Mutating a nanobody against a DUF1801 domain-containing protein

Our target is a DUF1801 domain-containing protein from Rhodobacterales: MRTLIKSVAQADPTIGSVREERAWGQPSFRTPHKGIGTAVRLGRSKSGIPHLYVHCQTTLIADFRAKWGDDFAYDGNRGLAVTDPNDPRIADFIHSVLSYRLR

Here is the starting nanobody, numbered sequentially rather than by an antibody scheme: QVQLVESGGGLVQAGGSLRLSCGASGTSYSFFYMGWYRQASGKQRELVASIFYGGKENYADSVKGRFTISRDNAKNTVYLQMNSLKPEDTAVYYCKALIFKGAGLTGYWGQGTQVTVSS

A model of the two together, with the target as the first chain:
């Protein structure tokens, strides 16, 4: 998942790169400039399922759910379950996070 | 094994139009990124236009307003509509795609299609 996030950023020159840090002991990734995107955190649900977490006040989860509905599982307005990291919609979600402020 | 096949190149008069297509075979995965690049004789390969899975487009300044990129995610196909062609657009045009393979994105190139714009 870390490699995918970095690859998505590198694929779009308007993003370019990500800064990795820790949030609540978990890897968190953000754009180097605040005007490009927002942060995504790698975590797991209570049952151990990998998740991408974003700030609950963004529209990212709501917008993704409007597109894909029950094809995915969600944690409120903050979490997206990742059962297949090779699904191109997961990379599209990451791209939306890292370009959030450019929308 | 993934293969990208370009088509639609050829000889055209200045002011004319061409439409390039790039289709993929050997995979059921949709591409995250598809882009058109060109290389004129004696020059470096340059990005012309690109499109992401979510629909975000990017264009080189030299082609803005004249070229339009589009994609059909169901067919894994990308198109480049080239209008108002100039002799300076003469080049070999290459398709590039980024596809998910394992834990990351893997890049593939087509073999290229020649576009020649006569004055």
């Amino acid at each position: 998942m870390r490699t995918l996030i970095k690859s998505v950023a590198q694929a779009d020159p308007t993003i370019g790169s990500v800064r990795e840090e820790r949030a609540w002991g978990q890897p968190s990734f953000r754009t180097p400039h605040k005007g490009i995107g927002t942060a995504v955190r790698l975590g797991r649900s209570k049952s151990g399922i990998p998740h991408l977490y974003v700030h609950c006040q963004t529209t990212l989860i709501a917008d993704f759910r409007a597109k894909w509905g029950d094809d995915f599982a969600y944690d409120g307005n903050r979490g997206l379950a990742v059962t297949d990291p090779n699904d191109p919609r997961i990379a599209d979600f990451i791209h939306s996070v890292l370009s959030y402020r450019l929308r | 094994q993934v293969q990208l096949v370009e088509s639609g190149g050829g000889l055209v008069q200045a002011g004319g139009s061409l439409r390039l297509s790039c289709g993929a075979s050997g995979t059921s995965y949709s591409f995250f990124y598809m882009g058109w690049y060109r290389q004129a004789s004696g020059k470096q390969r340059e990005l012309v236009a690109s499109i992401f899975y979510g629909g975000k487009e990017n264009y080189a300044d030299s082609v803005k307003g004249r070229f339009t990129i589009s994609r059909d995610n169901a067919k894994n196909t990308v198109y480049l509509q080239m209008n108002s062609l100039k002799p300076e657009d003469t080049a070999v045009y290459y398709c590039k795609a980024l596809i998910f393979k394992g834990a990351g994105l893997t890049g593939y190139w087509g073999q290229g299609t020649q576009v020649t714009v006569s004055s």

Every structure and binding outcome you will meet is a computational prediction, and none has been measured.

We begin with the nanobody mutation Tyr in place of Phe, written Phe52→Tyr. This variant's predicted affinity falls sharply. Phe52, in CDR2, rests against the target's Ala11, Asp12 and His95, whereas the tyrosine variant cannot be placed reliably on the target. Only a hydroxyl has been added, so we might infer that the site lacks room for it, or a partner to bond with it. We keep phenylalanine.

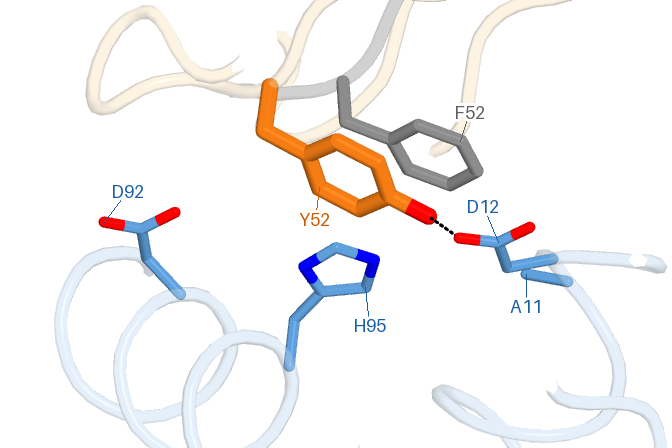
Phe52→Tyr, with the old side chain in gray, the new one in orange, and target residues Ala11, Asp12, Asp92 and His95 in blue. Each close-up shows one of several predicted models, with close polar atoms joined by dashes; some don't hold up in repeat predictions, and the text doesn't count them.

Round two pairs Ser30→Val with Gly54→Asn. In summary, a large predicted setback. Ser30 in CDR1 lies against the target's Pro88, and the backbone of Gly54 in CDR2 hydrogen-bonds to the target's Asp92. After the change, no convincing complex emerges. Glycine may allow the loop shape that this bond needs, but we cannot separate the two mutations.

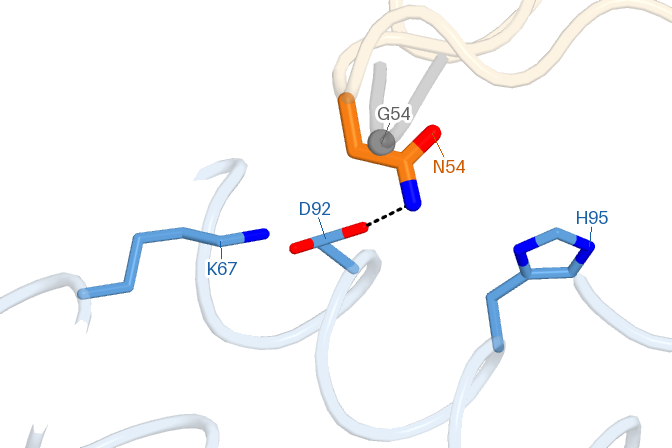
Gly54→Asn, with target residues Lys67, Asp92 and His95.

Next comes Phe52→Gln. Versus the running best, still our starting design, this is predicted to be a much weaker binder. A flexible, polar amide replaces the ring that met the target's Ala11, Asp12 and His95, and the binding geometry becomes uncertain. That patch seems to prefer a nonpolar face.

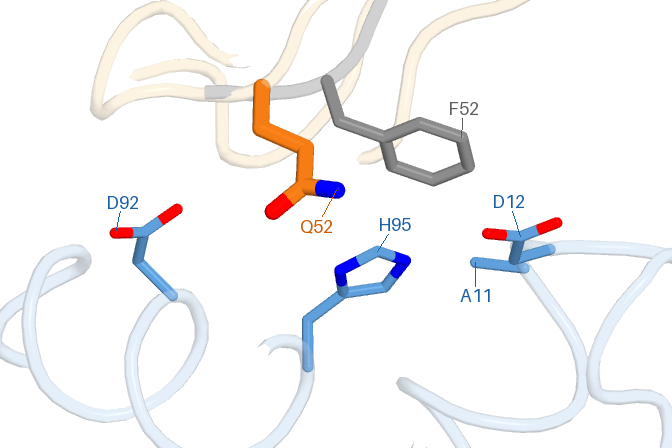
Phe52→Gln beside the target's Ala11, Asp12, Asp92 and His95.

Round four combines Tyr29→Phe, Phe32→Leu and Gly102→Arg. Computed affinity drops steeply, leaving no trustworthy arrangement to inspect. Beforehand, Tyr29 and Gly102 only graze the target's Asn86, while Phe32 in CDR1 sits against its helical residues Val8, Ala91 and His95. Losing that ring is a plausible cause, though a bulky arginine in CDR3 could also be responsible.

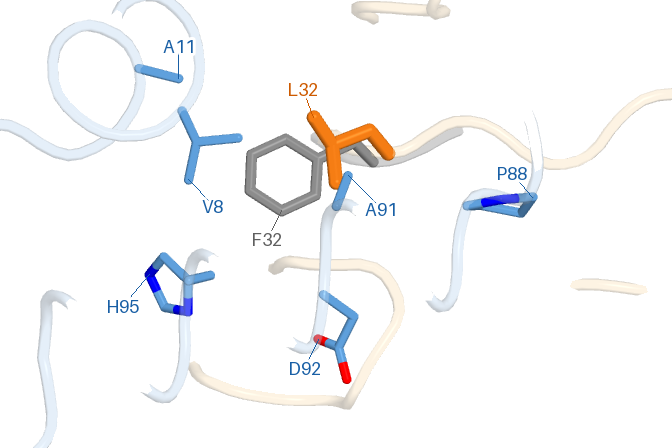
Phe32→Leu among target residues Val8, Ala11, Pro88, Ala91, Asp92 and His95.

Now take Tyr29→Arg with Tyr53→Leu. The verdict is a predicted improvement. Where Tyr29 hardly reached the target, Arg29 forms a salt bridge with its Asp84 and a hydrogen bond to its Asn86 backbone. A long, positive side chain suits this acidic loop. Leu53 keeps tyrosine's contacts with the target's Pro88, Arg89 and Asp92, so a ring appears unnecessary there. The nanobody's Phe32 and Leu105 also gain contacts, with the target's Asp92 and Val8 respectively. Credit belongs to the pair, and both go forward.

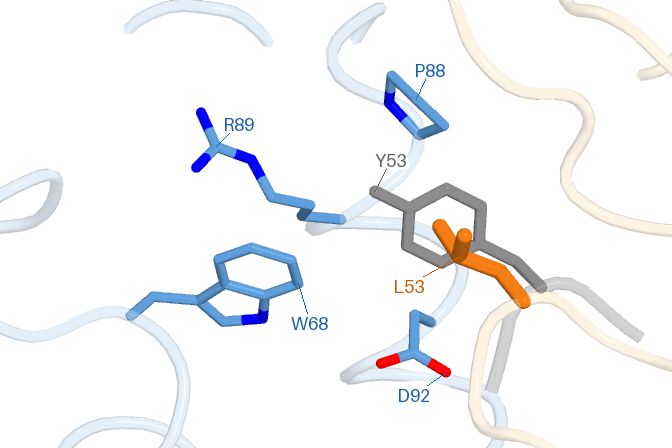
Tyr53→Leu, with target residues Trp68, Pro88, Arg89 and Asp92.

Round six tries Phe100→Val in CDR3. Against the running best, we expect a far stronger binder. Valine stays against the target's Leu4 and Asn86 but gives up its Ala91. Meanwhile, new hydrogen bonds link the nanobody's Gly102 backbone to the target's Asn86, and its Ala103 backbone to the target's Leu4 backbone. The smaller side chain may let the loop settle closer. We keep Val100.

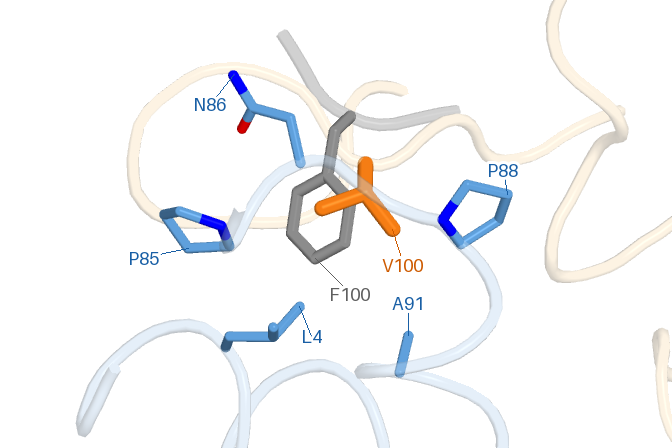
Phe100→Val near the target's Leu4, Pro85, Asn86, Pro88 and Ala91.

What about Phe32→Glu with Val100→Trp? Modelled affinity decreases greatly. Phe32 had been nestled against the target's Val8, Ala91, Asp92 and His95, and Val100 against its Leu4 and Asn86; now no dependable fit is found. Glutamate would bring negative charge to a partly nonpolar patch beside an aspartate, and tryptophan could crowd CDR3. Either might be enough.

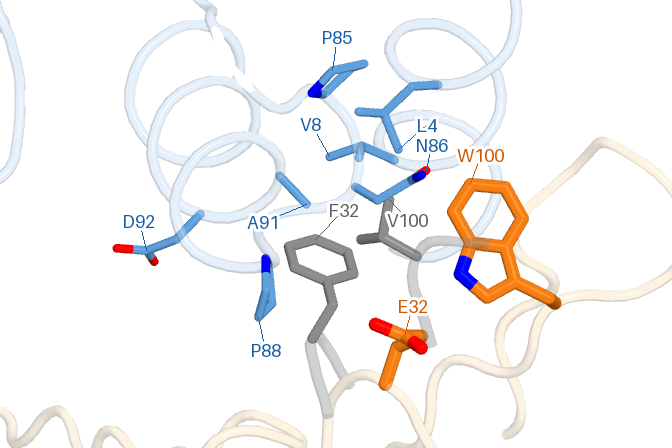
Phe32→Glu and Val100→Trp, with target residues Leu4, Val8, Pro85, Asn86, Pro88, Ala91 and Asp92.

Round eight is Phe52→Leu. In short, a predicted setback. Leucine still meets the target's His95 but loses its Ala11 and Asp12. Being hydrophobic is apparently only part of the job, and the ring's breadth seems to matter too. Phe52 stays.

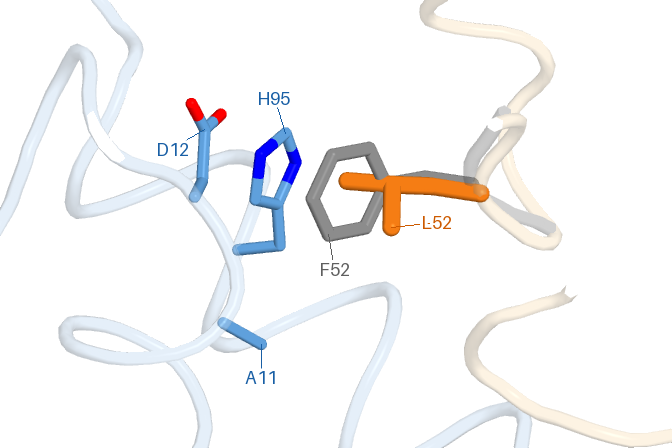
Phe52→Leu beside the target's Ala11, Asp12 and His95.

We turn to Ser30→Gly. Versus the running best, this variant is expected to bind about equally well. By now Ser30 only brushes the target's Pro88, and glycine does the same, suggesting that the side chain contributes little. The running best is unchanged.

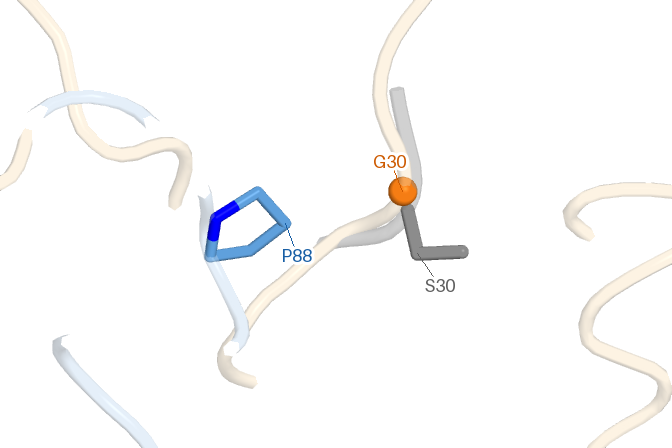
Ser30→Gly next to the target's Pro88.

Round ten combines Ser30→Gly, Ile99→Leu and Gly104→Lys. Predicted affinity increases. Yet position 30 still just skims the target's Pro88, position 104 just skims its Thr3 and Leu4, and position 99 makes no lasting contact either way. What shifts is the nanobody's Ala103, which trades its bond to the target's Leu4 for contact with Pro85 and a backbone hydrogen bond to Asn86 on the target. CDR3 may have repositioned, but the mutated residues' own contacts don't explain the gain. All three are carried forward.

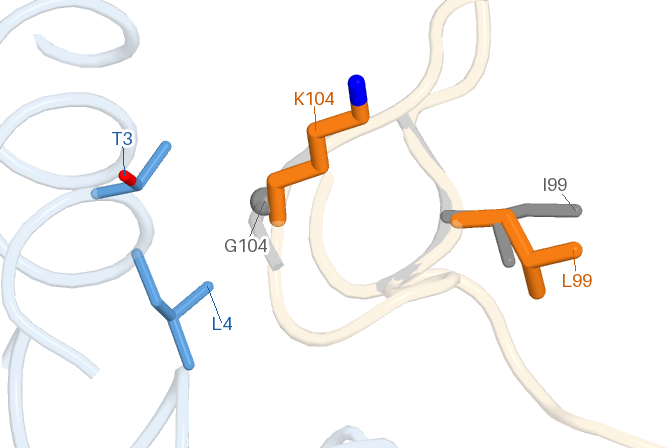
Gly104→Lys and Ile99→Leu, with target residues Thr3 and Leu4.

Next is Gly102→Ser, which we can sum up as a predicted neutral change. The hydrogen bond to the target's Asn86 survives, which makes sense because it comes from the nanobody's backbone, and serine can supply that too. We stay with glycine.

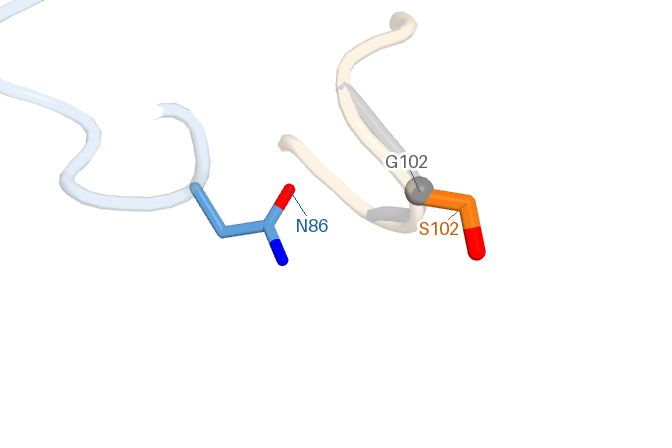
Gly102→Ser next to the target's Asn86.

Round twelve brings Phe52→Gln, Lys101→Asn and Lys104→Phe. Compared with the running best, this is modelled as a far weaker binder. Gln52 hydrogen-bonds to the target's His95 but loses its Ala11 and Asp12. Nearby, the nanobody's Lys56 loses its salt bridge to the target's Asp12 and its hydrogen bond to the target's Thr14, and Phe32 slips off the target's Val8. Position 101 remains marginal, Phe104 leans on the target's Thr3, and Ala103 regains its bond to the target's Leu4. The new contacts evidently don't compensate. Since glutamine at 52 was harmful alone, it is our leading suspect.

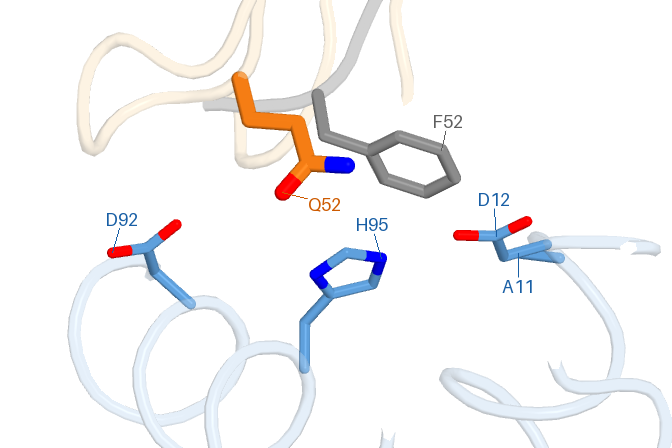
Phe52→Gln, with target residues Ala11, Asp12, Asp92 and His95.

Now consider Leu105→Ile in CDR3. Its computed affinity decreases. Both isomers lie against Leu4, Ser7 and Val8 on a target helix, so the contacts offer no explanation. Branching closer to the backbone may simply fit less comfortably. We keep leucine.

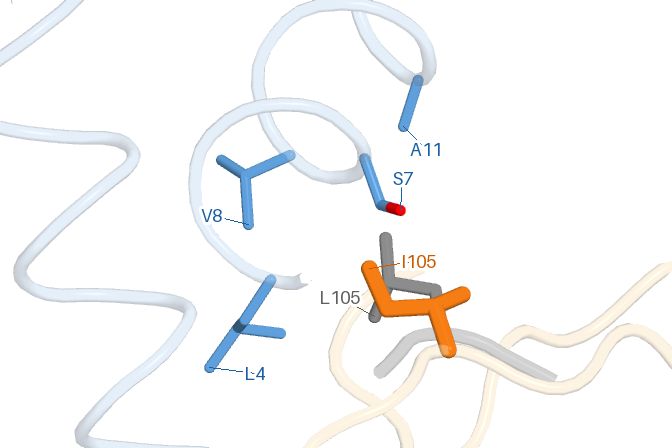
Leu105→Ile alongside the target's Leu4, Ser7, Val8 and Ala11.

Round fourteen makes Phe32→Tyr, Phe52→Gly and Leu105→Ser together. The result is a major predicted setback, with no credible bound structure. The original side chains cover much of the target's helical surface, including Leu4, Val8, Ala11, Ala91 and His95. Each mutation removes nonpolar bulk or adds polarity, which probably undermines that coverage, though we can't apportion the blame.

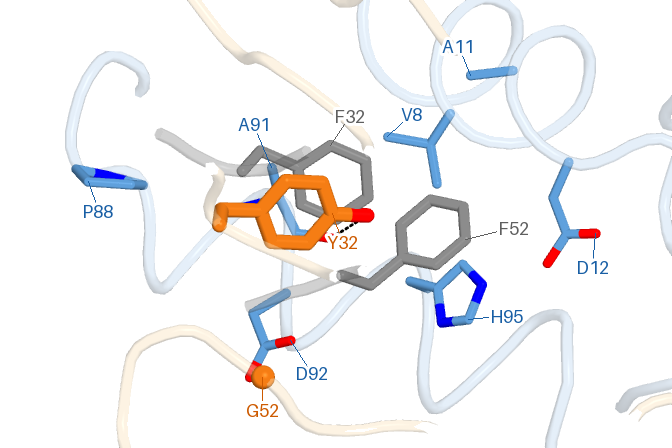
Phe32→Tyr and Phe52→Gly, with target residues Val8, Ala11, Asp12, Pro88, Ala91, Asp92 and His95.

Then we have Arg29→Lys with Leu105→Glu. Versus the running best, we expect much weaker binding. Lys29 keeps the salt bridge to the target's Asp84 but loses arginine's hold on its Asn86. Glu105 hydrogen-bonds to the target's Ser7 while leaving its Leu4 and Val8, and the nanobody's Ala103 comes away from the target's Pro85. A charge seems a poor trade for hydrophobic contact, but both mutations may contribute. Neither is kept.

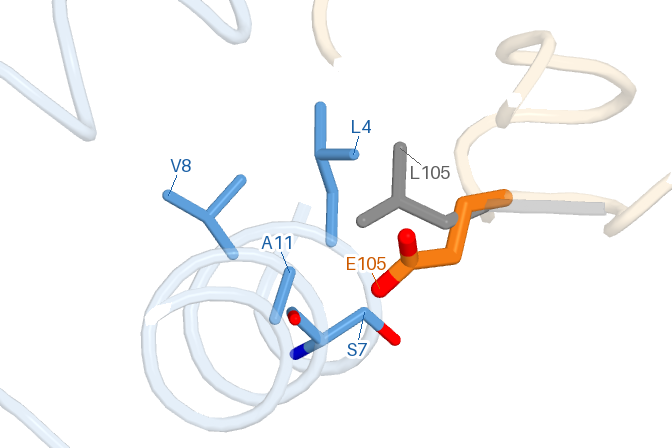
Leu105→Glu alongside the target's Leu4, Ser7, Val8 and Ala11.

Round sixteen pairs Gly30→Gln with Leu98→Thr. In summary, the prediction is neutral. Gln30 hardly meets the target's Pro88, just like glycine, and Thr98 gives up a faint contact with its Ala11. The nanobody's Ala103 recovers its backbone bond to the target's Leu4, with no evident net benefit. Both positions look peripheral, and neither mutation is adopted.

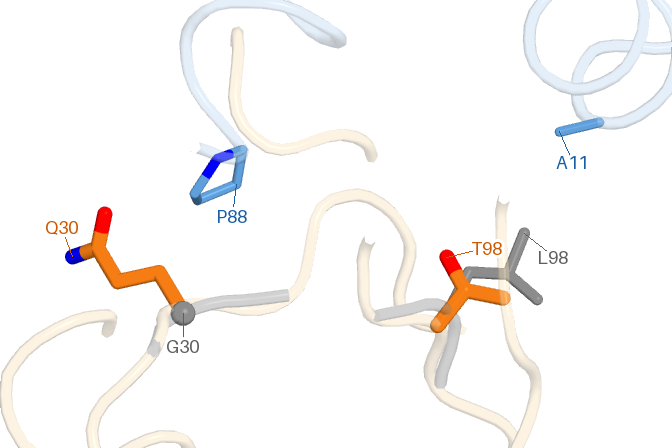
Gly30→Gln and Leu98→Thr, with target residues Ala11 and Pro88.

So the best design overall is the one from round ten: QVQLVESGGGLVQAGGSLRLSCGASGTSRGFFYMGWYRQASGKQRELVASIFLGGKENYADSVKGRFTISRDNAKNTVYLQMNSLKPEDTAVYYCKALLVKGAKLTGYWGQGTQVTVSS

It carries Tyr29→Arg, Ser30→Gly, Tyr53→Leu, Ile99→Leu, Phe100→Val and Gly104→Lys. Its interface is modelled with confidence, and it is predicted to bind far better than the starting nanobody.

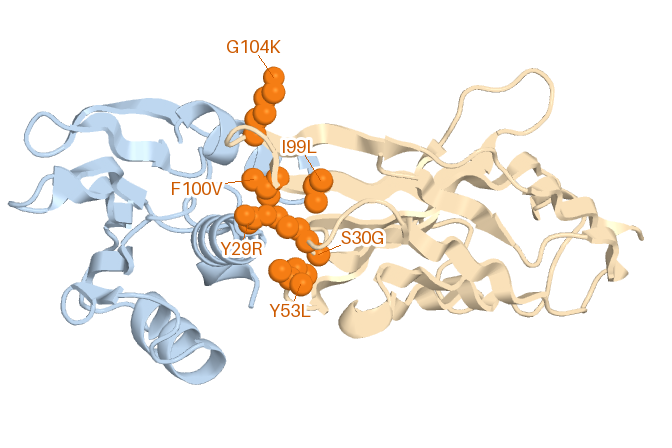
The whole final complex, with the target in pale blue, the nanobody in pale orange and the side chains that differ from the start as orange spheres.

What does this target want from a binder? The predictions favor a hydrophobic centre, with Phe32 and Phe52 around the target's His95, Leu105 along its Leu4 and Val8, and Leu53 by its Pro88. They favor positive side chains facing its acidic loops, with Arg29 reaching the target's Asp84 and Lys56 its Asp12. They also favor a compact valine at 100, in a design whose backbone bonds to the target's Asn86 from positions 102 and 103, and to its Asp92 from Gly54.

The predictions argue against replacing Phe52, even with tyrosine, against isoleucine at 105, and against a large ring at 100. Polar or acidic residues at 32 and 105 also look unfavorable, although we only see them in combination. There is more freedom at the nanobody's edges, where position 30 tolerates serine, glycine or glutamine, and position 102 glycine or serine.